# Nanobody mutations against an RNA-binding S4 domain-containing protein

The target is an RNA-binding S4 domain-containing protein.

Target sequence: MTNSAPIDDISIGGEVIRLGQFLKFAGLLDSGGDAKEVIIDGYVTVNGEVDRRRGRQLRDGDLVTFEGRTVRVRP

Starting nanobody, numbered sequentially: QVQLQESGGGLVQPGGSLRLSCAASGTVKIKYLNGWYRQAPGKERELVASIRFKGTTNYAESVEGRFTISRDNVKNTLYLQMNSLKPEDTAMYYCRDEHTGSWGQGTQVTVSS

Backbone model:
Amino acid sequence: MTNSAPIDDISIGGEVIRLGQFLKFAGLLDSGGDAKEVIIDGYVTVNGEVDRRRGRQLRDGDLVTFEGRTVRVRP
Amino acid sequence: QVQLQESGGGLVQPGGSLRLSCAASGTVKIKYLNGWYRQAPGKERELVASIRFKGTTNYAESVEGRFTISRDNVKNTLYLQMNSLKPEDTAMYYCRDEHTGSWGQGTQVTVSS
């Protein structure tokens, strides 16, 4: 099957958010500790590529995928 | 090398219960999105139940209320408790690591008088 499920847009109310903060902000995870763990374990992709840095800066248009759910960063 | 090993299948009467286990090893981590699937003779493999990292569960309509997915992250083991079993639950049951797409070998469940 393809990964063409609907992409949810999430407004961050600004220009930039860090990856770890975004996972919690977008509702993909409940805590910052969980965000650190899943990112370091290699289970999160940004724009189709695994990113193991919870401090990765995300901006308008970036796509974040975790466990088959993809969300798009918006201002 | 097998990284997912199912067990607990068998022959059971209608109305009975079974508990399936899926022991994961190697790079498979059961704490992430994983699921139980089944394949009955002549049918396609279908999702039965899944559980996400944060514990959210999803069930096929045909099993909801009767089956419960759970896991033990310390033992790296996924479980499927199957209650009120019906003949139509007869199938080979597989666990799957959704991150890698890896499958277990399967365990047969047969519900018959």

All structures and binding outcomes here are computed, and none is measured.

## Trial 1: glutamate in place of Leu33, asparagine in place of His99

Binder Leu33, in CDR1, rests against target Glu67 and hydrogen-bonds to it through the backbone. In CDR3, His99 touches target Tyr43. Predicted recognition is far poorer in this variant, so the starting design remains the reference, the best design so far. These contacts survive, but Glu33 puts a negative charge beside Glu67, which probably repels it.

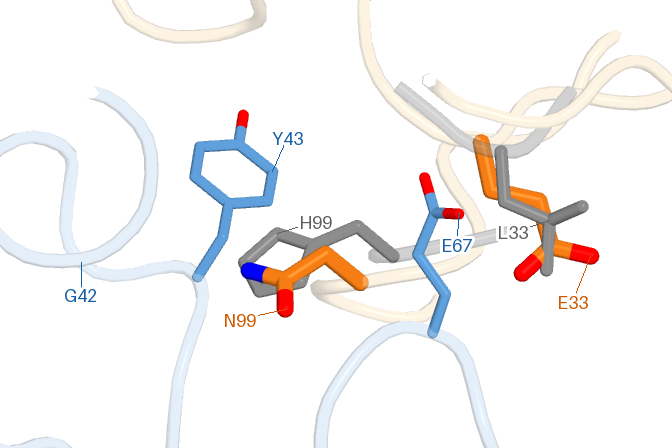
The Glu33 and Asn99 mutations (old side chains gray, new orange), with target Tyr43 and Glu67 (blue). Here and below, any dashes link polar atoms that lie close in one sampled model; the discussion ignores those that don't recur across predictions.

## Trial 2: leucine in place of Arg52, arginine in place of Lys54

In CDR2, Arg52 forms a salt bridge with target Glu67 but sits near the target's like-charged Arg69. Binder Lys54 bonds to target Asp30 and the Gly27 backbone. The mutations are predicted to make the nanobody bind much worse. Arg54 keeps lysine's bonds while Leu52 merely touches Glu67, so lost polar contacts may contribute.

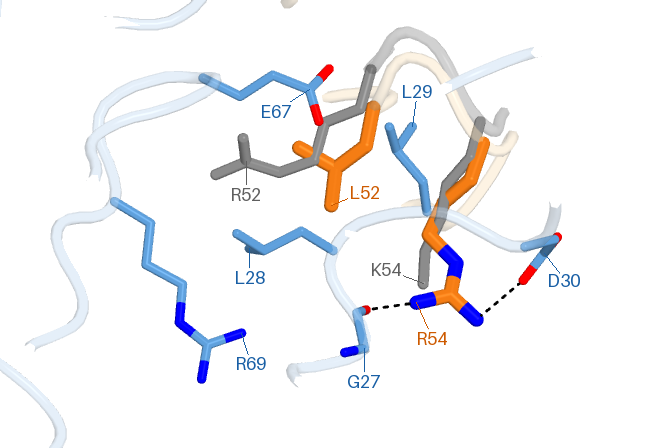
The Leu52 and Arg54 mutations, with target Asp30, Glu67 and Arg69.

## Trial 3: leucine in place of Tyr32, tyrosine in place of Phe53

Tyr32, in CDR1, lies against target Val38, Asp41, Tyr43 and Phe66, hydrogen-bonding to Asp41. Phe53, in CDR2, nestles among target Leu29, Asp34, Glu37, Val38 and Phe66. For predicted binding, the pair is very harmful. No reliable binding position emerges. Leucine lacks tyrosine's ring and hydroxyl, while Tyr53 may crowd a partly hydrophobic site.

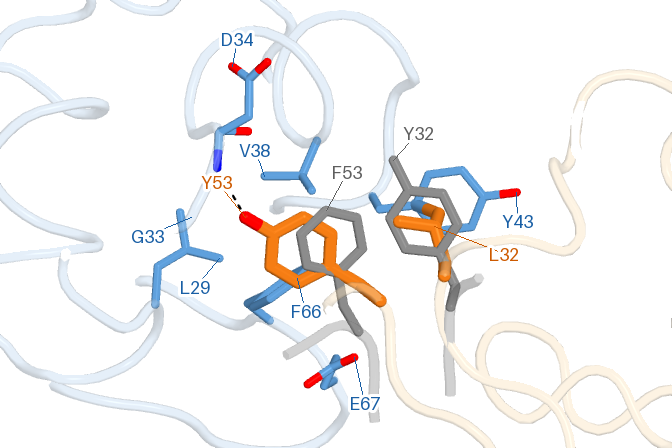
The Leu32 and Tyr53 mutations, with target Leu29, Val38 and Phe66.

## Trial 4: tyrosine in place of Lys31, leucine in place of His99

Lys31, in CDR1, forms salt bridges with Glu37 and Asp41 on a target helix, and binder His99 meets target Tyr43. Computed affinity is far lower than the reference's. The variant cannot be placed with confidence, plausibly because tyrosine offers those acids no positive charge.

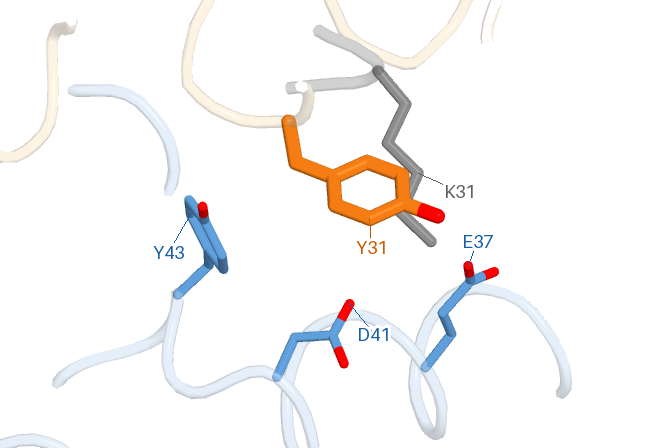
The Tyr31 mutation laid onto the reference's pose, with target Glu37 and Asp41.

## Trial 5: methionine in place of Asn34, phenylalanine in place of His99

Asn34, in CDR1, has no lasting target contact, while His99 leans on target Tyr43. Introduced together, the mutations improve predicted affinity, and both enter the reference. Met34 makes no consistent contact either, Phe99 keeps Tyr43, and binder Arg52 gains packing against target Glu67. A more hydrophobic ring may suit Tyr43, though methionine could help indirectly.

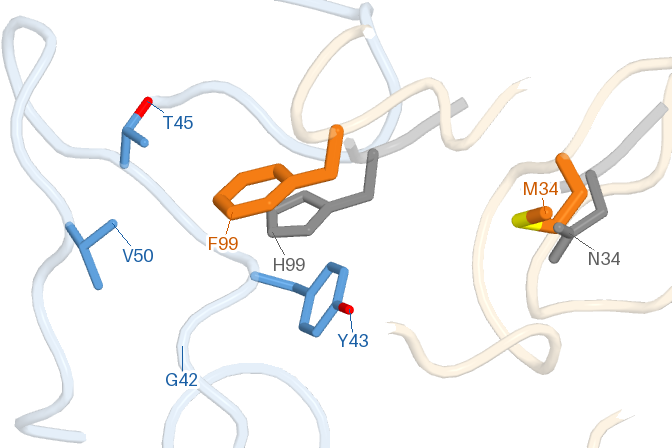
The Met34 and Phe99 mutations, with target Tyr43, Thr45 and Val50.

## Trial 6: tryptophan in place of Tyr32, phenylalanine in place of Leu33

Binder Tyr32 hydrogen-bonds to target Asp41, and its neighbor Leu33 touches target Glu67. In this variant, modelled recognition is much poorer. The complex is uncertain, and the larger side chains may not fit.

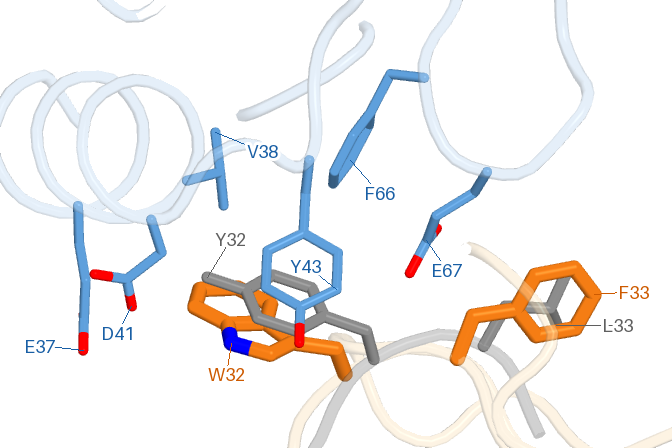
The Trp32 and Phe33 mutations, with target Asp41, Phe66 and Glu67.

## Trial 7: leucine in place of Tyr32, phenylalanine in place of Leu33

The same binder residues cover target Phe66 and Glu67, respectively. These mutations are expected to make the nanobody bind far worse, and again no dependable pose results. Shrinking position 32 does no evident good either, although the shared Phe33 could explain both losses.

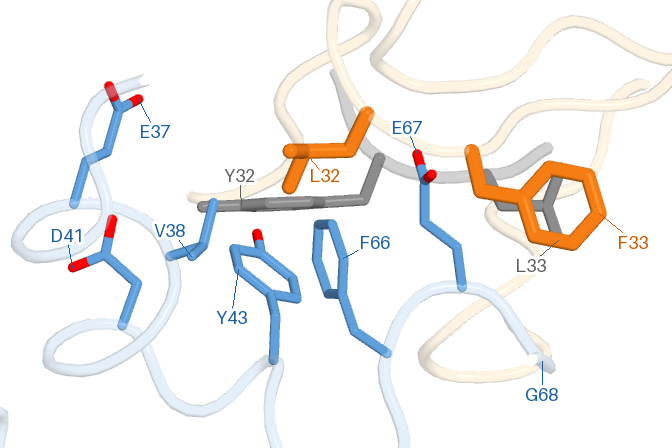
The Leu32 and Phe33 mutations, with target Val38, Phe66 and Glu67.

## Trial 8: asparagine in place of Lys29, histidine in place of Phe53

Lys29, in CDR1, forms a salt bridge with target Asp41, while binder Phe53 contacts the target's hydrophobic Leu29, Val38 and Phe66. For modelled binding, the change is severely damaging. The variant's placement is unclear. A lost charge and a more polar ring are both plausible causes.

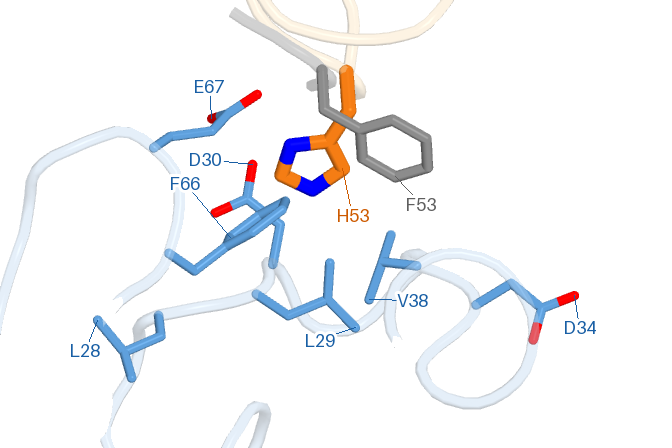
The His53 mutation, with target Leu29, Val38 and Phe66.

## Trial 9: glutamine in place of Tyr32, leucine in place of Phe99

Both original binder rings touch target Tyr43. Against the reference, predicted affinity is much lower. There is no trustworthy pose to inspect, but lost aromatic packing may be responsible.

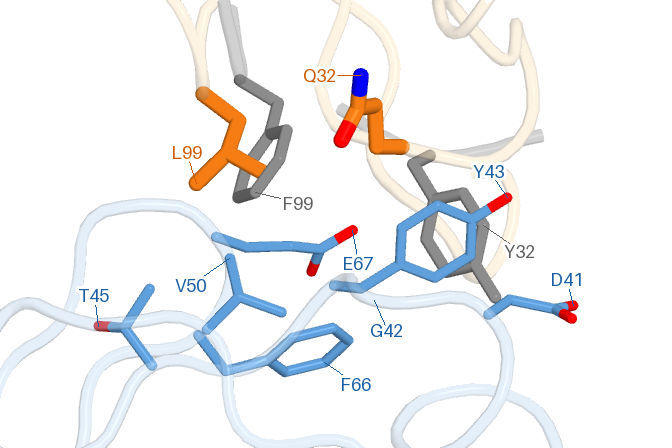
The Gln32 and Leu99 mutations, with target Asp41, Tyr43 and Phe66.

## Trial 10: glutamate in place of Arg52, isoleucine in place of Thr56

Binder Arg52 pairs with target Glu67 near target Arg69, while Thr56, also in CDR2, makes no stable contact. Introducing both mutations improves computed affinity, and this variant becomes the reference.

Glu52 loses the salt bridge and sits near like-charged Glu67, Ile56 has no regular partner, and binder Lys29 gains a backbone hydrogen bond to target Tyr43. These contacts do not readily explain the gain. Reversing the charge near Arg69 might help, and the salt bridge also lost in trial 2 now appears dispensable.

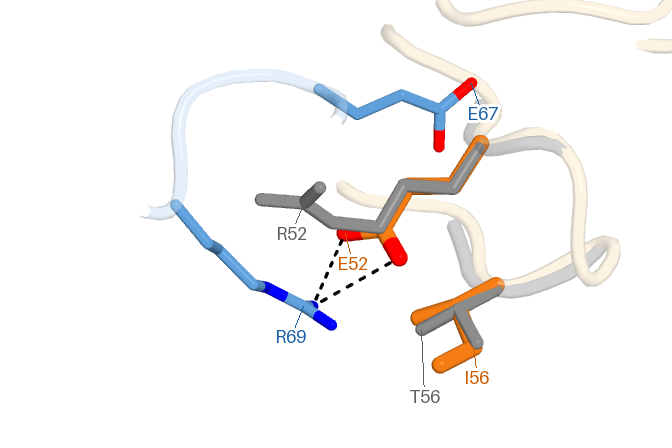
The Glu52 and Ile56 mutations, with target Glu67 and Arg69.

## Trial 11: asparagine in place of Lys31, tryptophan in place of Phe99

Binder Lys31 bridges target Glu37 and Asp41, and Phe99 contacts target Tyr43. Predicted recognition is poorer in this variant. Trp99 additionally reaches target Val50, but Asn31 only grazes Glu37. Losing lysine's salt bridges probably outweighs the added packing.

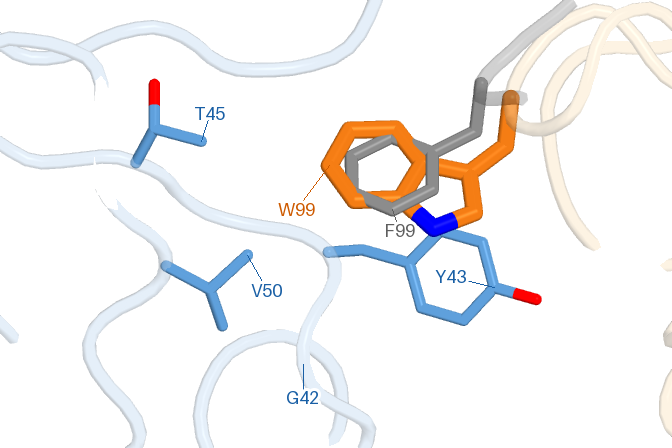
The Trp99 mutation, with target Tyr43 and Val50.

## Trial 12: arginine in place of Glu52, tyrosine in place of Lys54

In this reference, Glu52 and Lys54 lie near like charges, target Glu67 and Arg69 respectively. The mutations are predicted to make binding far worse. Arg52 regains its salt bridge and Tyr54 reaches target Leu29 and Gly33, so added contacts do not guarantee a gain. Repulsion between Arg52 and Arg69 may contribute.

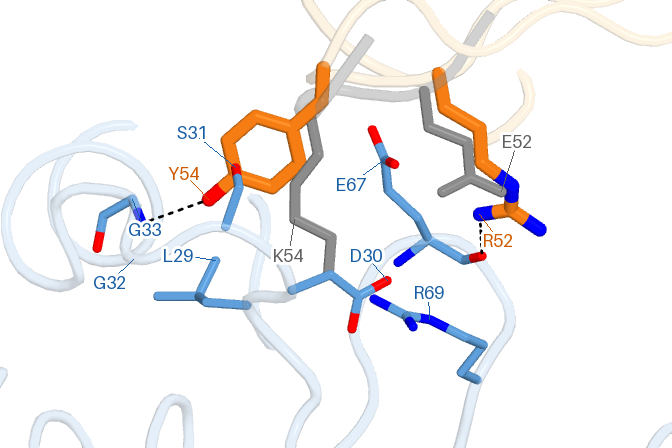
The Arg52 and Tyr54 mutations, with target Leu29, Gly33, Glu67 and Arg69.

## Trial 13: tyrosine in place of Leu33, arginine in place of Phe99

Binder Leu33 and Phe99 rest on target Glu67 and Tyr43, respectively. For computed binding, this pair is very harmful. Both new residues keep those contacts, leaving the loss unexplained, though charged arginine may replace a hydrophobic ring poorly.

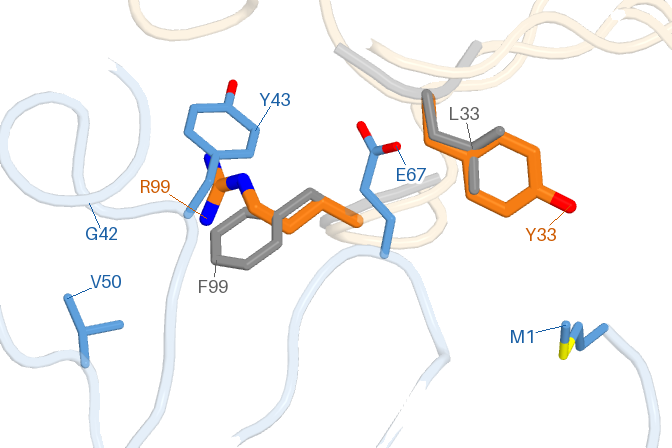
The Tyr33 and Arg99 mutations, with target Tyr43 and Glu67.

## Trial 14: glutamate in place of Leu33, histidine in place of Phe99

The target partners are again Glu67 and Tyr43. Predicted affinity is lower than the reference's. Both contacts persist, but Glu33 probably repels Glu67, and His99 undoes one of the mutations from trial 5.

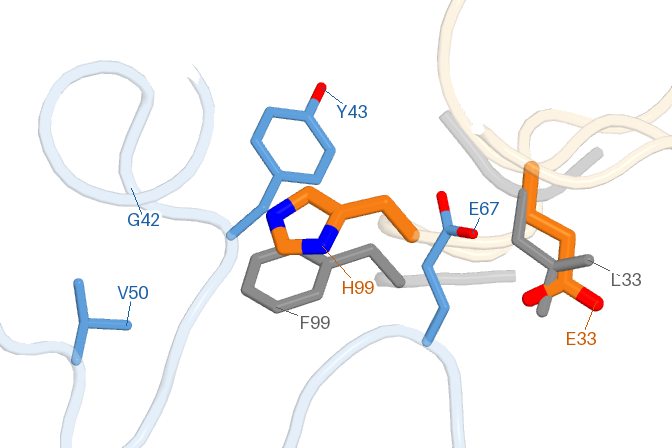
The Glu33 and His99 mutations, with target Tyr43 and Glu67.

## Trial 15: isoleucine in place of Leu33, valine in place of Glu52

Binder Leu33 makes a backbone hydrogen bond to target Glu67, with binder Glu52 nearby. Once introduced, the mutations severely compromise modelled affinity. Both new residues touch Glu67, but the hydrogen bond disappears, perhaps because isoleucine branches closer to the backbone and shifts it.

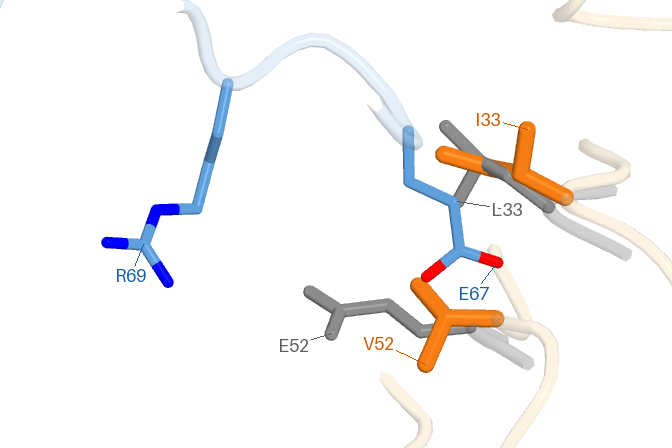
The Ile33 and Val52 mutations, with target Glu67 and Arg69.

## Trial 16: arginine in place of Tyr32, asparagine in place of Phe99

Binder Tyr32 spans target Val38, Asp41, Tyr43 and Phe66, sharing Tyr43 with binder Phe99. In this variant, predicted recognition is far poorer. Both new residues contact only Tyr43, and binder Lys31 trades target Glu37 for Asp34. Arg32 hydrogen-bonds to Tyr43, but this probably cannot replace tyrosine's broad packing.

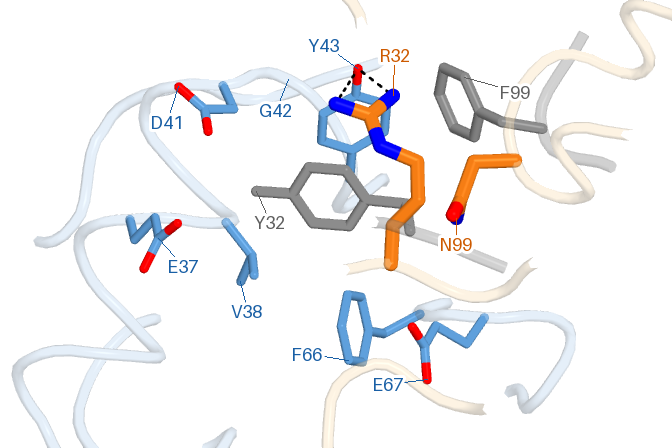
The Arg32 and Asn99 mutations, with target Val38, Asp41, Tyr43 and Phe66.

## The final design and what the predictions favor

The best design comes from trial 10 and carries Met34, Glu52, Ile56 and Phe99. It is predicted to bind better than the start, with moderate confidence in its interface.

Final sequence: QVQLQESGGGLVQPGGSLRLSCAASGTVKIKYLMGWYRQAPGKERELVASIEFKGITNYAESVEGRFTISRDNVKNTLYLQMNSLKPEDTAMYYCRDEFTGSWGQGTQVTVSS

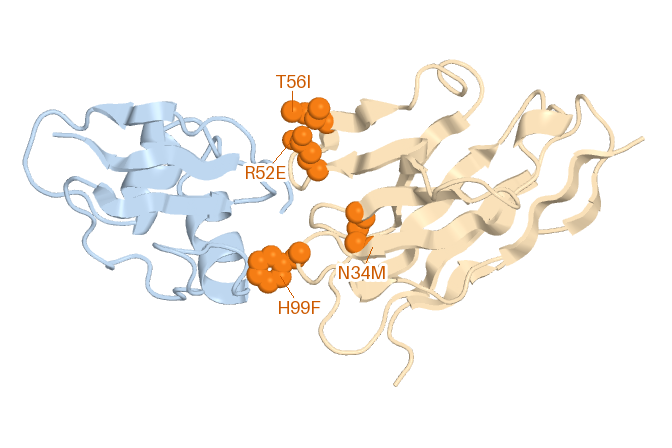
The final complex, with the target pale blue, the binder pale orange and mutated side chains as orange spheres.

Because mutations come in pairs, preferences at single positions are inferences. The predictions favor an aromatic core on the binder: Tyr32 and Phe53 over target Val38 and Phe66, and Phe99 against target Tyr43. They also favor positive Lys31 facing target Glu37 and Asp41, Lys29 beside Asp41, and Leu33 with its backbone bond to target Glu67. Met34 is favored together with Phe99, and acidic Glu52 together with Ile56.

The predictions argue against replacing binder Tyr32, making position 53 more polar, removing the charge at 31, placing an acid or a ring at 33, or giving up the ring at 99.